# Reading the interface between a minibinder and a bacterial VOC protein

A lysine on a loop of the target, a bacterial VOC domain-containing protein, offered a binder both a positive charge and a long stem to pack against. The same site included other loops, a stretch of strand and a proline-rich tail.

Target sequence: MTSPATHFEIYGEQPAALADFYREALGWKVEQMPGINYWRIQTGAPDGPALHGGLTHKAIPGLNGWMLFVNVASLDDTVAKIVELGGGVVRPKTAVPRTAWVTICQDPAKNIFGIWQADAKAFPMPEPD

Starting minibinder, 93 residues: MEELRERYRELAEEISDELVVKYREVRAKYGDEVDESDEELRRKFLRRFLRYADGGSVESLLLAIVYKSHIADLMGVPTEPLDELFREAQEAQ

Backbone model:
């Protein structure tokens, strides 16, 4: 079983304006999720081979860019393995609402990438008791 | 280093207050009810935010700021004081 790269995120100041840019430049479907500062990106047919993603203001303060996310069966187990192999966490676990748990990591060479665990119940929320 | 951590704790408390309001608004847009009281939600947000600052290192503080800035920004809570603190903590590294 492999962990495929099946999601990406784009970061930038003023994401609503950036959404307009990608709609006009590349014809992408970019729609804001209800009530949060996050937009879904569809680059092609939902069931086709296209890679889909998200757009938001920032993953790390002051850092723009595109980031690839790998899908995993267990975010916690994968992060533990990454740390064991000399990587690290650069943003603790959070969520895209009703979609996935996410963490941002780095490898031993300091390349930054995301970890994505699909979960329809995921929500960015306070710590349970 | 202690000065930066104390500023983080103060910001975490202020942001937790605002997050309680925004969190209820966001949950409602997803058709969800929030059973917790405002006080319970505030405590949960604050506990989570302070947990990451517990390590005593600059790296631990940077991690805490990254997490809180993202959550606040996602929910539409202004993050400028946190972004400034991030820059100052990076410069202290």
């Amino acid at each position: 079983m492999t962990s495929p790269a099946t999601h990406f995120e784009i970061y930038g100041e003023q994401p609503a304006a950036l959404a307009d840019f990608y709609r006009e430049a590349l014809g992408w479907k970019v729609e804001q999720m209800p009530g949060i500062n996050y937009w879904r990106i569809q680059t092609g047919a939902p069931d086709g081979p296209a890679l889909h993603g998200g757009l938001t203001h920032k993953a790390i303060p002051g850092l723009n860019g595109w980031m690839l996310f790998v899908n995993v069966a267990s975010l916690d187990d994968t992060v533990a393995k990454i740390v064991e192999l000399g990587g690290g966490v650069v943003r603790p676990k959070t969520a895209v609402p009703r979609t996935a748990w996410v963490t941002i990591c780095q490898d031993p060479a300091k390349n930054i990438f995301g970890i994505w665990q699909a979960d329809a119940k995921a929500f960015p929320m306070p710590e349970p008791d | 280093m202690e000065e930066l951590r104390e500023r983080y704790r103060e910001l975490a408390e202020e942001i937790s207050d605002e997050l309680v309001v925004k969190y209820r608004e966001v949950r409602a847009k997803y058709g969800d009810e929030v059973d917790e009281s405002d006080e319970e939600l505030r405590r949960k947000f604050l506990r989570r935010f302070l947990r990451y600052a517990d390590g005593g290192s600059v790296e631990s503080l940077l991690l805490a700021i990254v997490y809180k800035s993202h959550i606040a920004d996602l929910m539409g809570v202004p993050t400028e004081p946190l972004d400034e603190l991030f820059r100052e903590a990076q410069e202290a590294q």

Every structure and outcome described here was computed, and none was measured. Each mutant was built from the best design so far, called the parent sequence, and compared with it. Residues belong to the binder unless marked as the target's.

## 1. Asp32→Glu, Arg43→His, Ser69→Asp

Once these edits were introduced, the predicted interaction weakened sharply. Asp32 and Arg43 had formed salt bridges with target Arg98 and Asp129, respectively, while Ser69 had grazed target Lys58 and Pro61. The mutant could not be placed reliably, leaving the cause unclear.

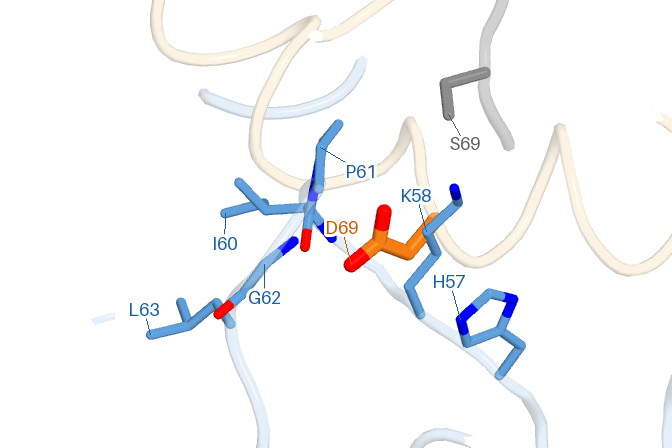
Ser69→Asp is overlaid on the parent's pose near target Lys58 and Pro61, with the old side chain gray, the new one orange and target residues blue. These views use one predicted model apiece and draw its polar contacts as dashes; some don't hold up in repeat predictions, and the text doesn't count them.

## 2. Lys29→Ile, Arg87→Phe

For this mutant, predicted binding improved. Arg87 had lacked a steady partner, whereas Phe87 lay against target Pro61 and Gly62, plausibly because an aromatic face suits a proline ring. Ile29 kept the lysine's contact with target Pro34 but not Gly35. Their contributions could not be separated, and both edits entered the parent sequence.

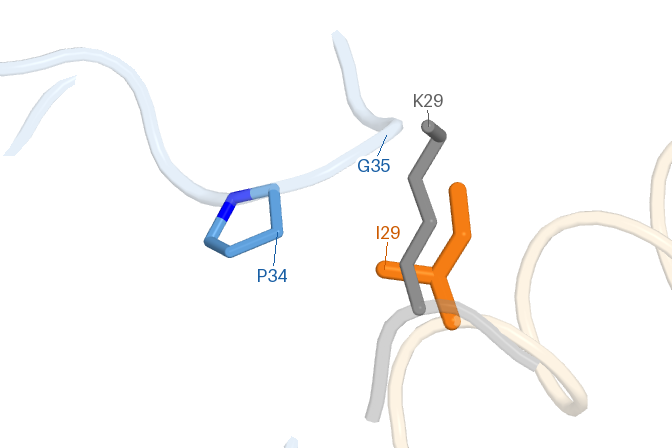
Lys29→Ile is shown beside target Pro34 and Gly35.

## 3. Met1→Ser, Arg47→Asn, Asp83→Ala

In this binder, these edits greatly reduced modelled binding, and no dependable pose emerged. Neither Met1 nor Arg47 had steadily touched the target in the parent. Asp83, on helix 4, had paired with target Lys58 and touched Pro61, making its removal the likeliest cause.

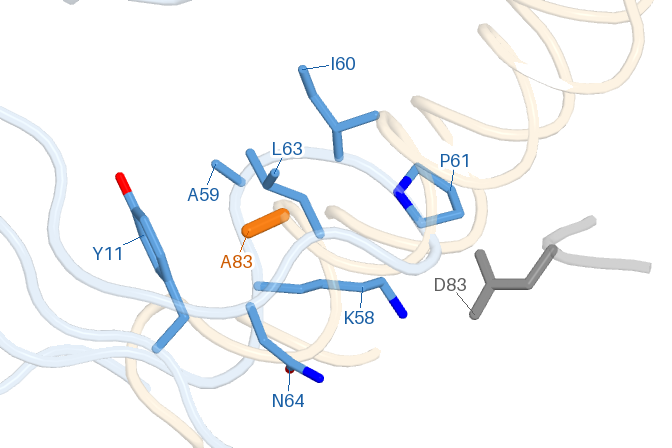
Asp83→Ala is overlaid on the parent's pose near target Lys58 and Pro61.

## 4. Arg27→Ala, Phe45→His, Phe87→Gln

This mutant was predicted to bind more loosely than the parent sequence. Ala27 no longer reached target Phe123, and Gln87 gave up target Pro61 and Gly62. His45 kept target Pro126 and added Met125, apparently too little to offset the lost packing.

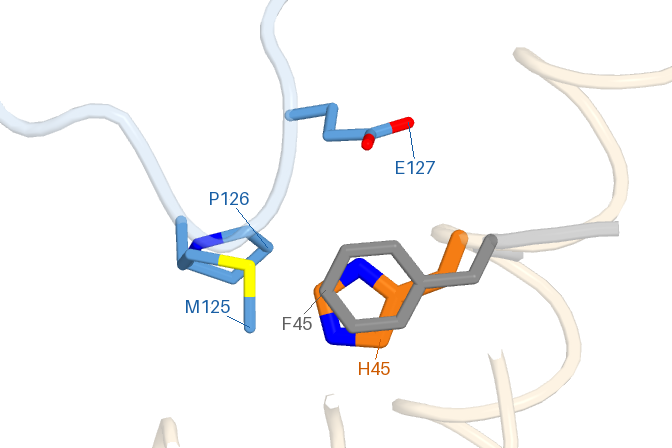
Phe45→His is shown with target Met125, Pro126 and Glu127.

## 5. His70→Asp, Asp83→Tyr

Incorporating this pair reduced the expected affinity. On helix 3, Asp70 still touched target Arg91 but lacked the histidine's hydrogen bond to it and its contact with target Thr94. Tyr83 retained target Pro61 but could not form a salt bridge with target Lys58. Packing seemed a poor substitute for these polar links.

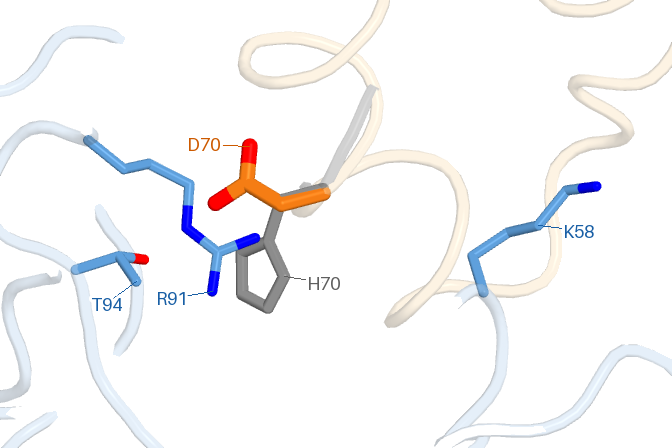
His70→Asp is shown with target Lys58, Arg91 and Thr94.

## 6. Ser69→Asp, Asp83→Asn

For this mutant, computed affinity declined steeply, and its placement was uncertain. In the parent, target Lys58 had a hydrogen bond with Ser69 and a salt bridge with Asp83. The edits effectively moved a negative charge between them, suggesting that geometry around the lysine mattered beyond net charge.

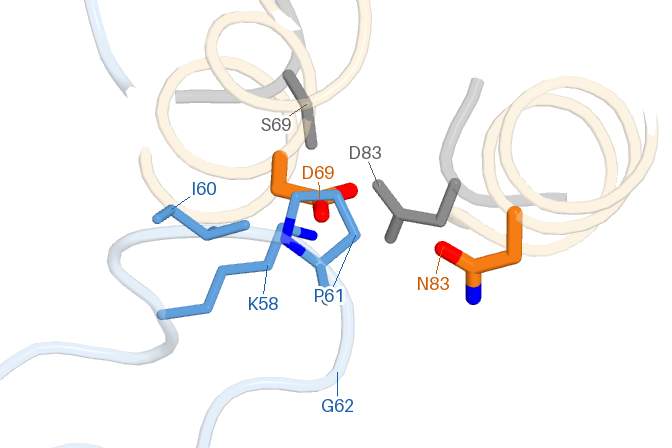
Asp83→Asn and Ser69→Asp are overlaid on the parent's pose near target Lys58, Ile60 and Pro61.

## 7. Arg27→Met, Ser69→Gly

With these edits in place, the modelled interaction weakened. Met27 preserved packing against target Phe123, although Tyr30 lost it. Gly69 had no hydroxyl to offer target Lys58, and glycine's flexibility may also have loosened helix 3.

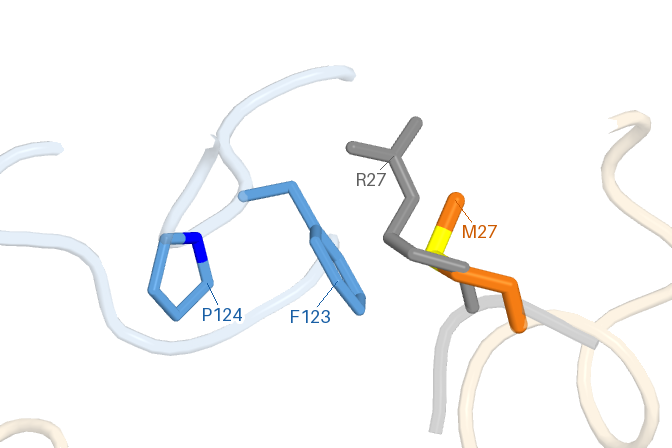
Arg27→Met is shown beside target Phe123 and Pro124.

## 8. Met75→Tyr, Thr79→Ser, Phe86→Tyr

Binding was predicted to improve for this mutant. Tyr75 kept the methionine's packing against target Pro124 and added a hydrogen bond to its backbone. Ser79 still bonded to target Lys58, and Tyr86 still covered target Ile60 and Pro61. The new bond was a plausible explanation, though other contacts shifted and no edit was tested alone. All three joined the parent sequence.

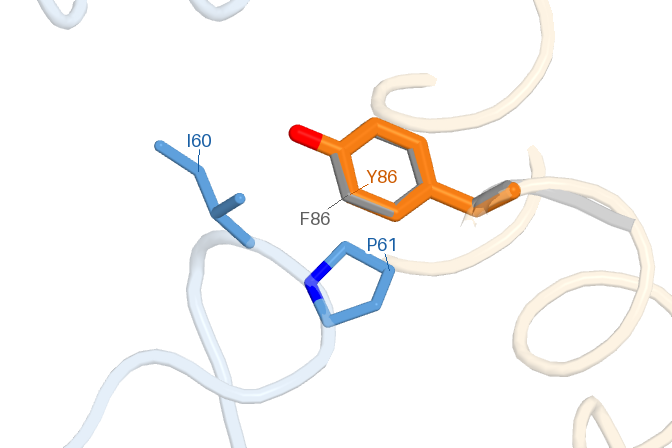
Phe86→Tyr is shown beside target Ile60 and Pro61.

## 9. Arg27→Ile, Tyr75→Asn

These edits reduced predicted binding. Ile27 still met target Phe123, but Asn75 lost both the packing and the hydrogen bond at target Pro124, touching target Met125 instead. Asparagine can donate hydrogen bonds, but probably lacked the necessary reach.

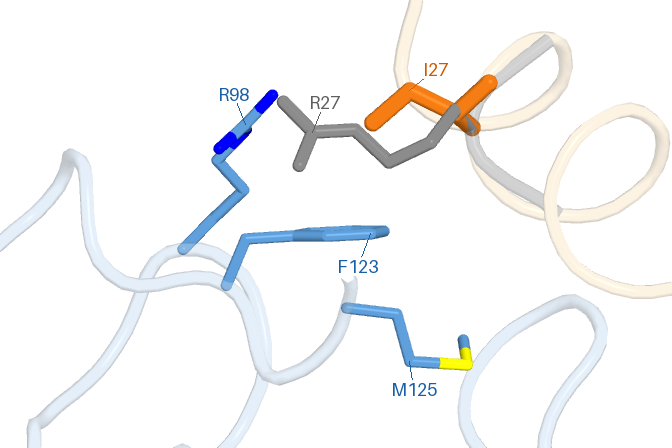
Arg27→Ile is shown with target Arg98, Phe123 and Met125.

## 10. Tyr52→Ile, Tyr86→Asp

This binder was expected to be far looser than the parent sequence and had no trustworthy pose. Tyr52 had rested against target Pro92 and Pro128, and Tyr86 against target Ile60 and Pro61. Removing both rings, and setting a charge beside a nonpolar patch, likely undermined that packing.

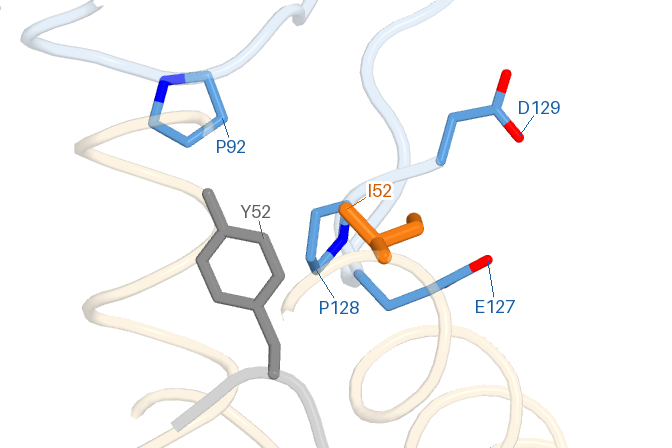
Tyr52→Ile is overlaid on the parent's pose near target Pro92 and Pro128.

## 11. Leu63→Tyr, Tyr86→Glu, Phe87→Ala

Incorporating these edits lowered computed affinity. Tyr63 touched target Val89, Val90 and Pro92, just as leucine had. Glu86 kept target Pro61 but lost Ile60, and Ala87 fell out of contact, pointing to thinner nonpolar cover from helix 4.

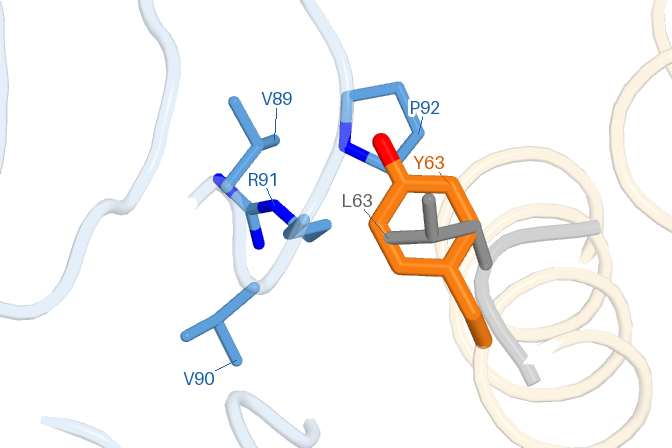
Leu63→Tyr is shown with target Val89, Val90 and Pro92.

## 12. Arg48→His, Phe49→Ile, Leu63→Asp

For this mutant, predicted affinity fell sharply. Asp63 left target Val89, Val90 and Pro92, a nonpolar surface presumably ill suited to a carboxylate. His48 touched target Pro128 without the arginine's hydrogen bond to its backbone. Ile49 lost only a glancing contact with target Glu127.

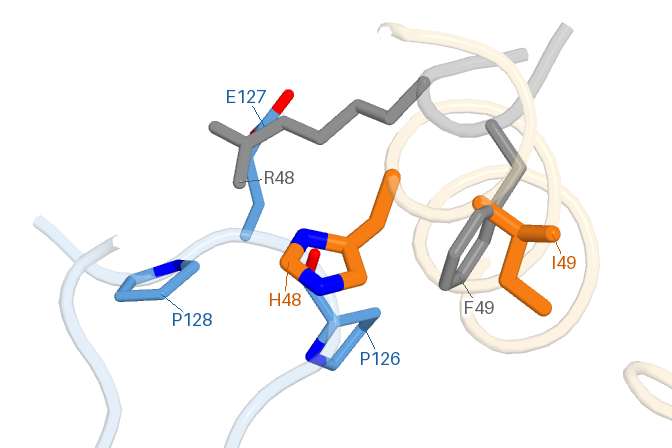
Arg48→His and Phe49→Ile are shown near target Pro126, Glu127 and Pro128, with the parent overlaid on the mutant's pose.

## 13. Arg27→Phe, Tyr67→Trp, Leu74→Trp

Once these edits were made, the computed interaction weakened greatly. Phe27 stayed on target Phe123, and Trp74 added contacts with target Thr56, Ala95, Val96 and Pro97. Trp67, however, traded the tyrosine's hydrogen bonds to the backbone of target Met125 and Glu127 for one to target Lys93. The bulkier rings may have disturbed the fit of the target's tail.

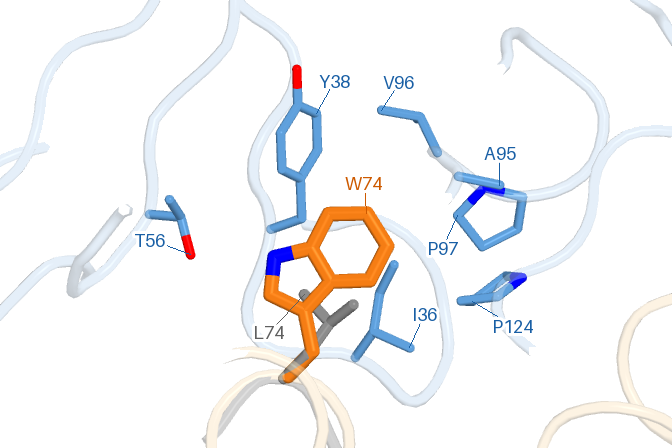
Leu74→Trp is shown among target Ile36, Tyr38, Thr56, Pro97 and Pro124.

## 14. Phe45→Lys, Asp73→Tyr, Tyr75→His

Modelled binding deteriorated severely for this mutant, leaving no reliable arrangement to inspect. Phe45 had lain against target Pro126 and Glu127, Asp73 had bonded to target Asn37 and His57, and Tyr75 to target Pro124. Disturbing the target's tail and loops together may have been too much.

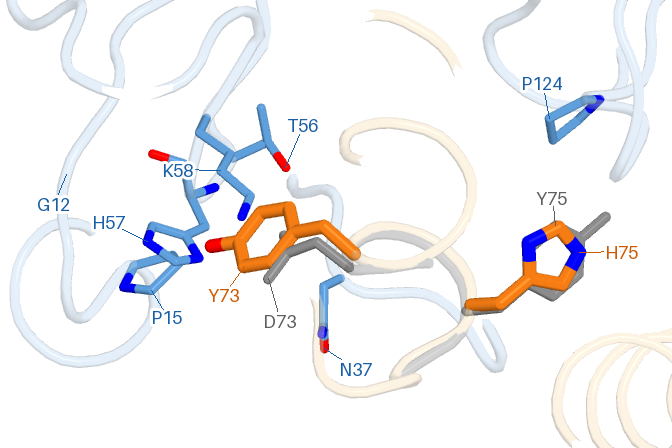
Asp73→Tyr and Tyr75→His are overlaid on the parent's pose near target Asn37, His57, Lys58 and Pro124.

## 15. Phe49→Leu, His70→Met, Ile71→Met

In this binder, these edits cut predicted binding substantially. Met70 packed against target Arg91 and Thr94 but lost the hydrogen bonds to target Arg91 and the Lys58 backbone. Ile71 had nestled against target Pro124, Met125 and Pro126, whereas Met71 only brushed the surface. Either loss probably outweighed that of Phe49's faint contact.

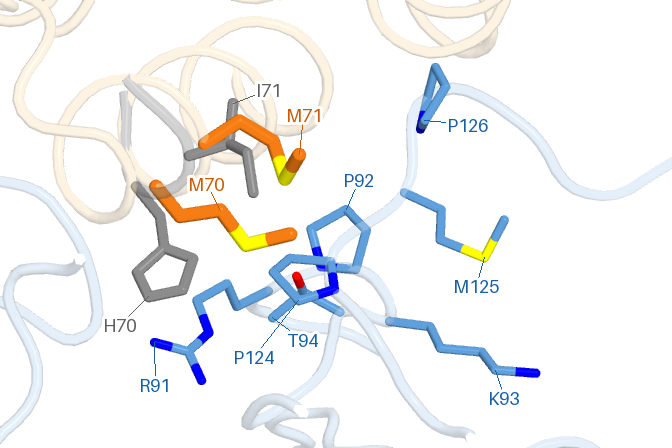
His70→Met and Ile71→Met are shown with target Arg91, Thr94 and Pro124 through Pro126.

## 16. Leu19→Tyr, Asp32→Asn, Ile71→Met

This mutant was computed to be much looser than the parent sequence. Neutral Asn32 lost the salt bridge to target Arg98, and Met71 retained only target Pro124, again hinting that branched isoleucine fitted the tail better. Position 19 went from marginal contact to no steady contact.

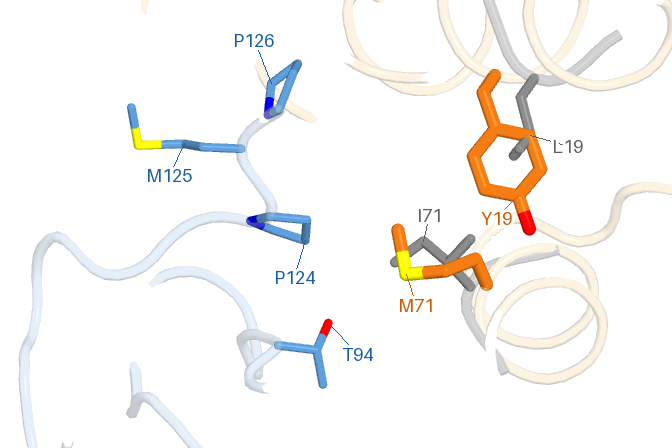
Ile71→Met and Leu19→Tyr are shown with target Thr94 and Pro124 through Pro126.

## 17. Tyr30→Met, His70→Tyr, Tyr75→Val

Incorporating these edits reduced modelled affinity. Met30 lost the hydrogen bond to target Pro34, Tyr70 those to target Lys58 and Arg91, and Val75 the one to target Pro124. Each still touched the target, suggesting that filling space did not replace well-aimed polar groups.

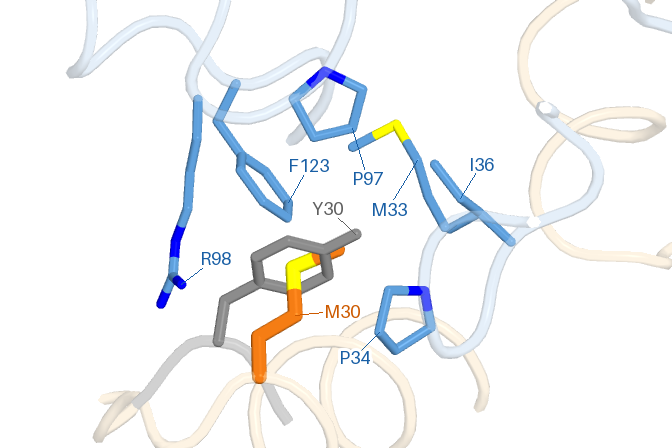
Tyr30→Met is shown among target Pro34, Pro97, Arg98 and Phe123.

## 18. Tyr30→Phe, Phe45→Arg, Asp83→Trp

For this mutant, expected affinity declined. Phe30 kept most of the ring's packing but lacked the hydroxyl that had bonded to target Pro34. Trp83 forfeited the salt bridge to target Lys58. Arg45 left target Pro126 and paired with target Asp129, which apparently did not compensate.

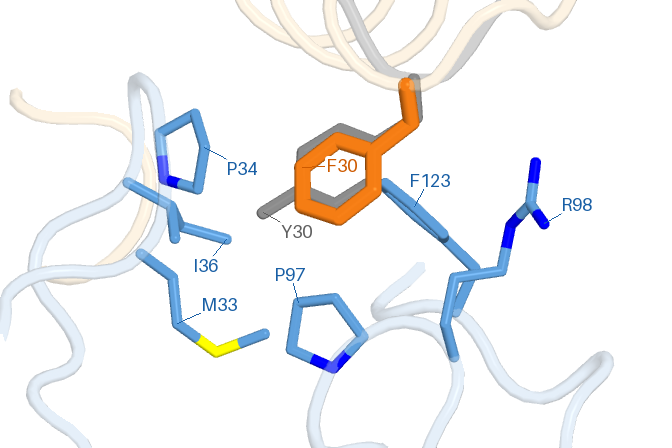
Tyr30→Phe is shown among target Met33, Pro34, Pro97, Arg98 and Phe123.

## 19. Asp32→Glu, Asp73→Asn, Tyr75→Ile

With these edits introduced, the predicted interaction weakened. Glu32 preserved the salt bridge to target Arg98, and Asn73 kept its bonds to target Asn37 and His57 while losing touch with target Lys58. Ile75 left target Pro124 and merely skimmed target Ile36, perhaps the costliest change.

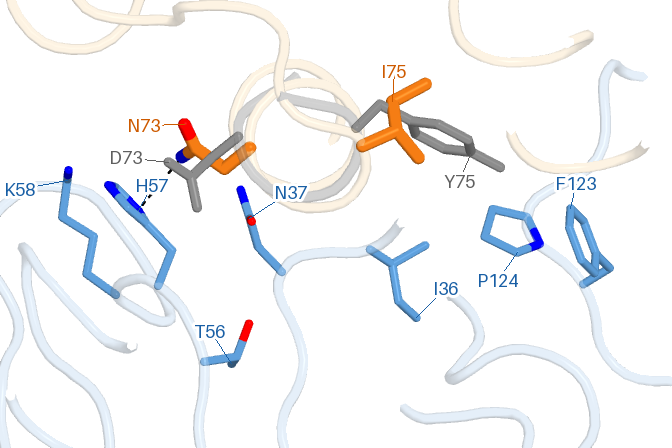
Asp73→Asn and Tyr75→Ile are shown with target Ile36, Asn37, His57, Lys58 and Pro124.

## What this target wants from a binder

The best design was mutant 8, which carried Lys29→Ile, Met75→Tyr, Thr79→Ser, Phe86→Tyr and Arg87→Phe. Its interface was modelled with confidence, and its predicted binding was far better than the starting design's.

Final sequence: MEELRERYRELAEEISDELVVKYREVRAIYGDEVDESDEELRRKFLRRFLRYADGGSVESLLLAIVYKSHIADLYGVPSEPLDELYFEAQEAQ

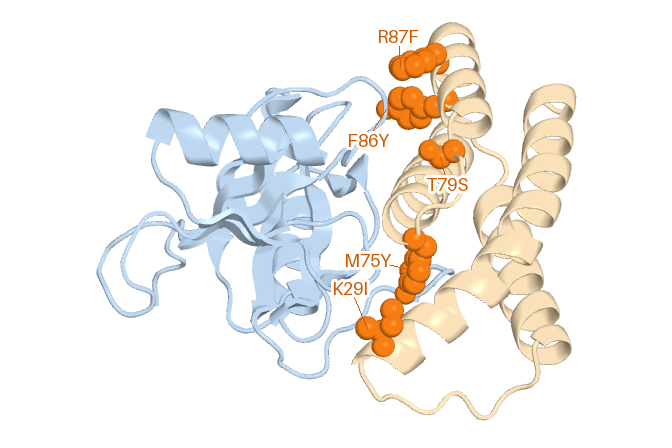
The final complex shows the target in pale blue, the binder in pale orange and the side chains that differ from the start as orange spheres.

Because every mutant combined edits, preferences at single positions remain inferences. The predictions favored polar partners around target Lys58: hydroxyls at binder positions 69 and 79, acids at 73 and 83, and His70 linking the lysine's backbone to target Arg91. They also favored an acid at 32 facing target Arg98.

Against the target's prolines, the predictions favored aromatic rings. These were Phe45, Tyr52, Tyr86 and Phe87, together with Tyr30, Tyr67 and Tyr75, which also hydrogen-bonded to the target's backbone. Aliphatic Leu63, Ile71 and Leu74 completed the nonpolar face of helix 3.

The predictions disfavored combinations that put acids at 63, 69 or 86, removed the charge at 83, replaced His70, Ile71 or Tyr75, stripped the rings from helix 4, or brought tryptophan into 67 and 74 together.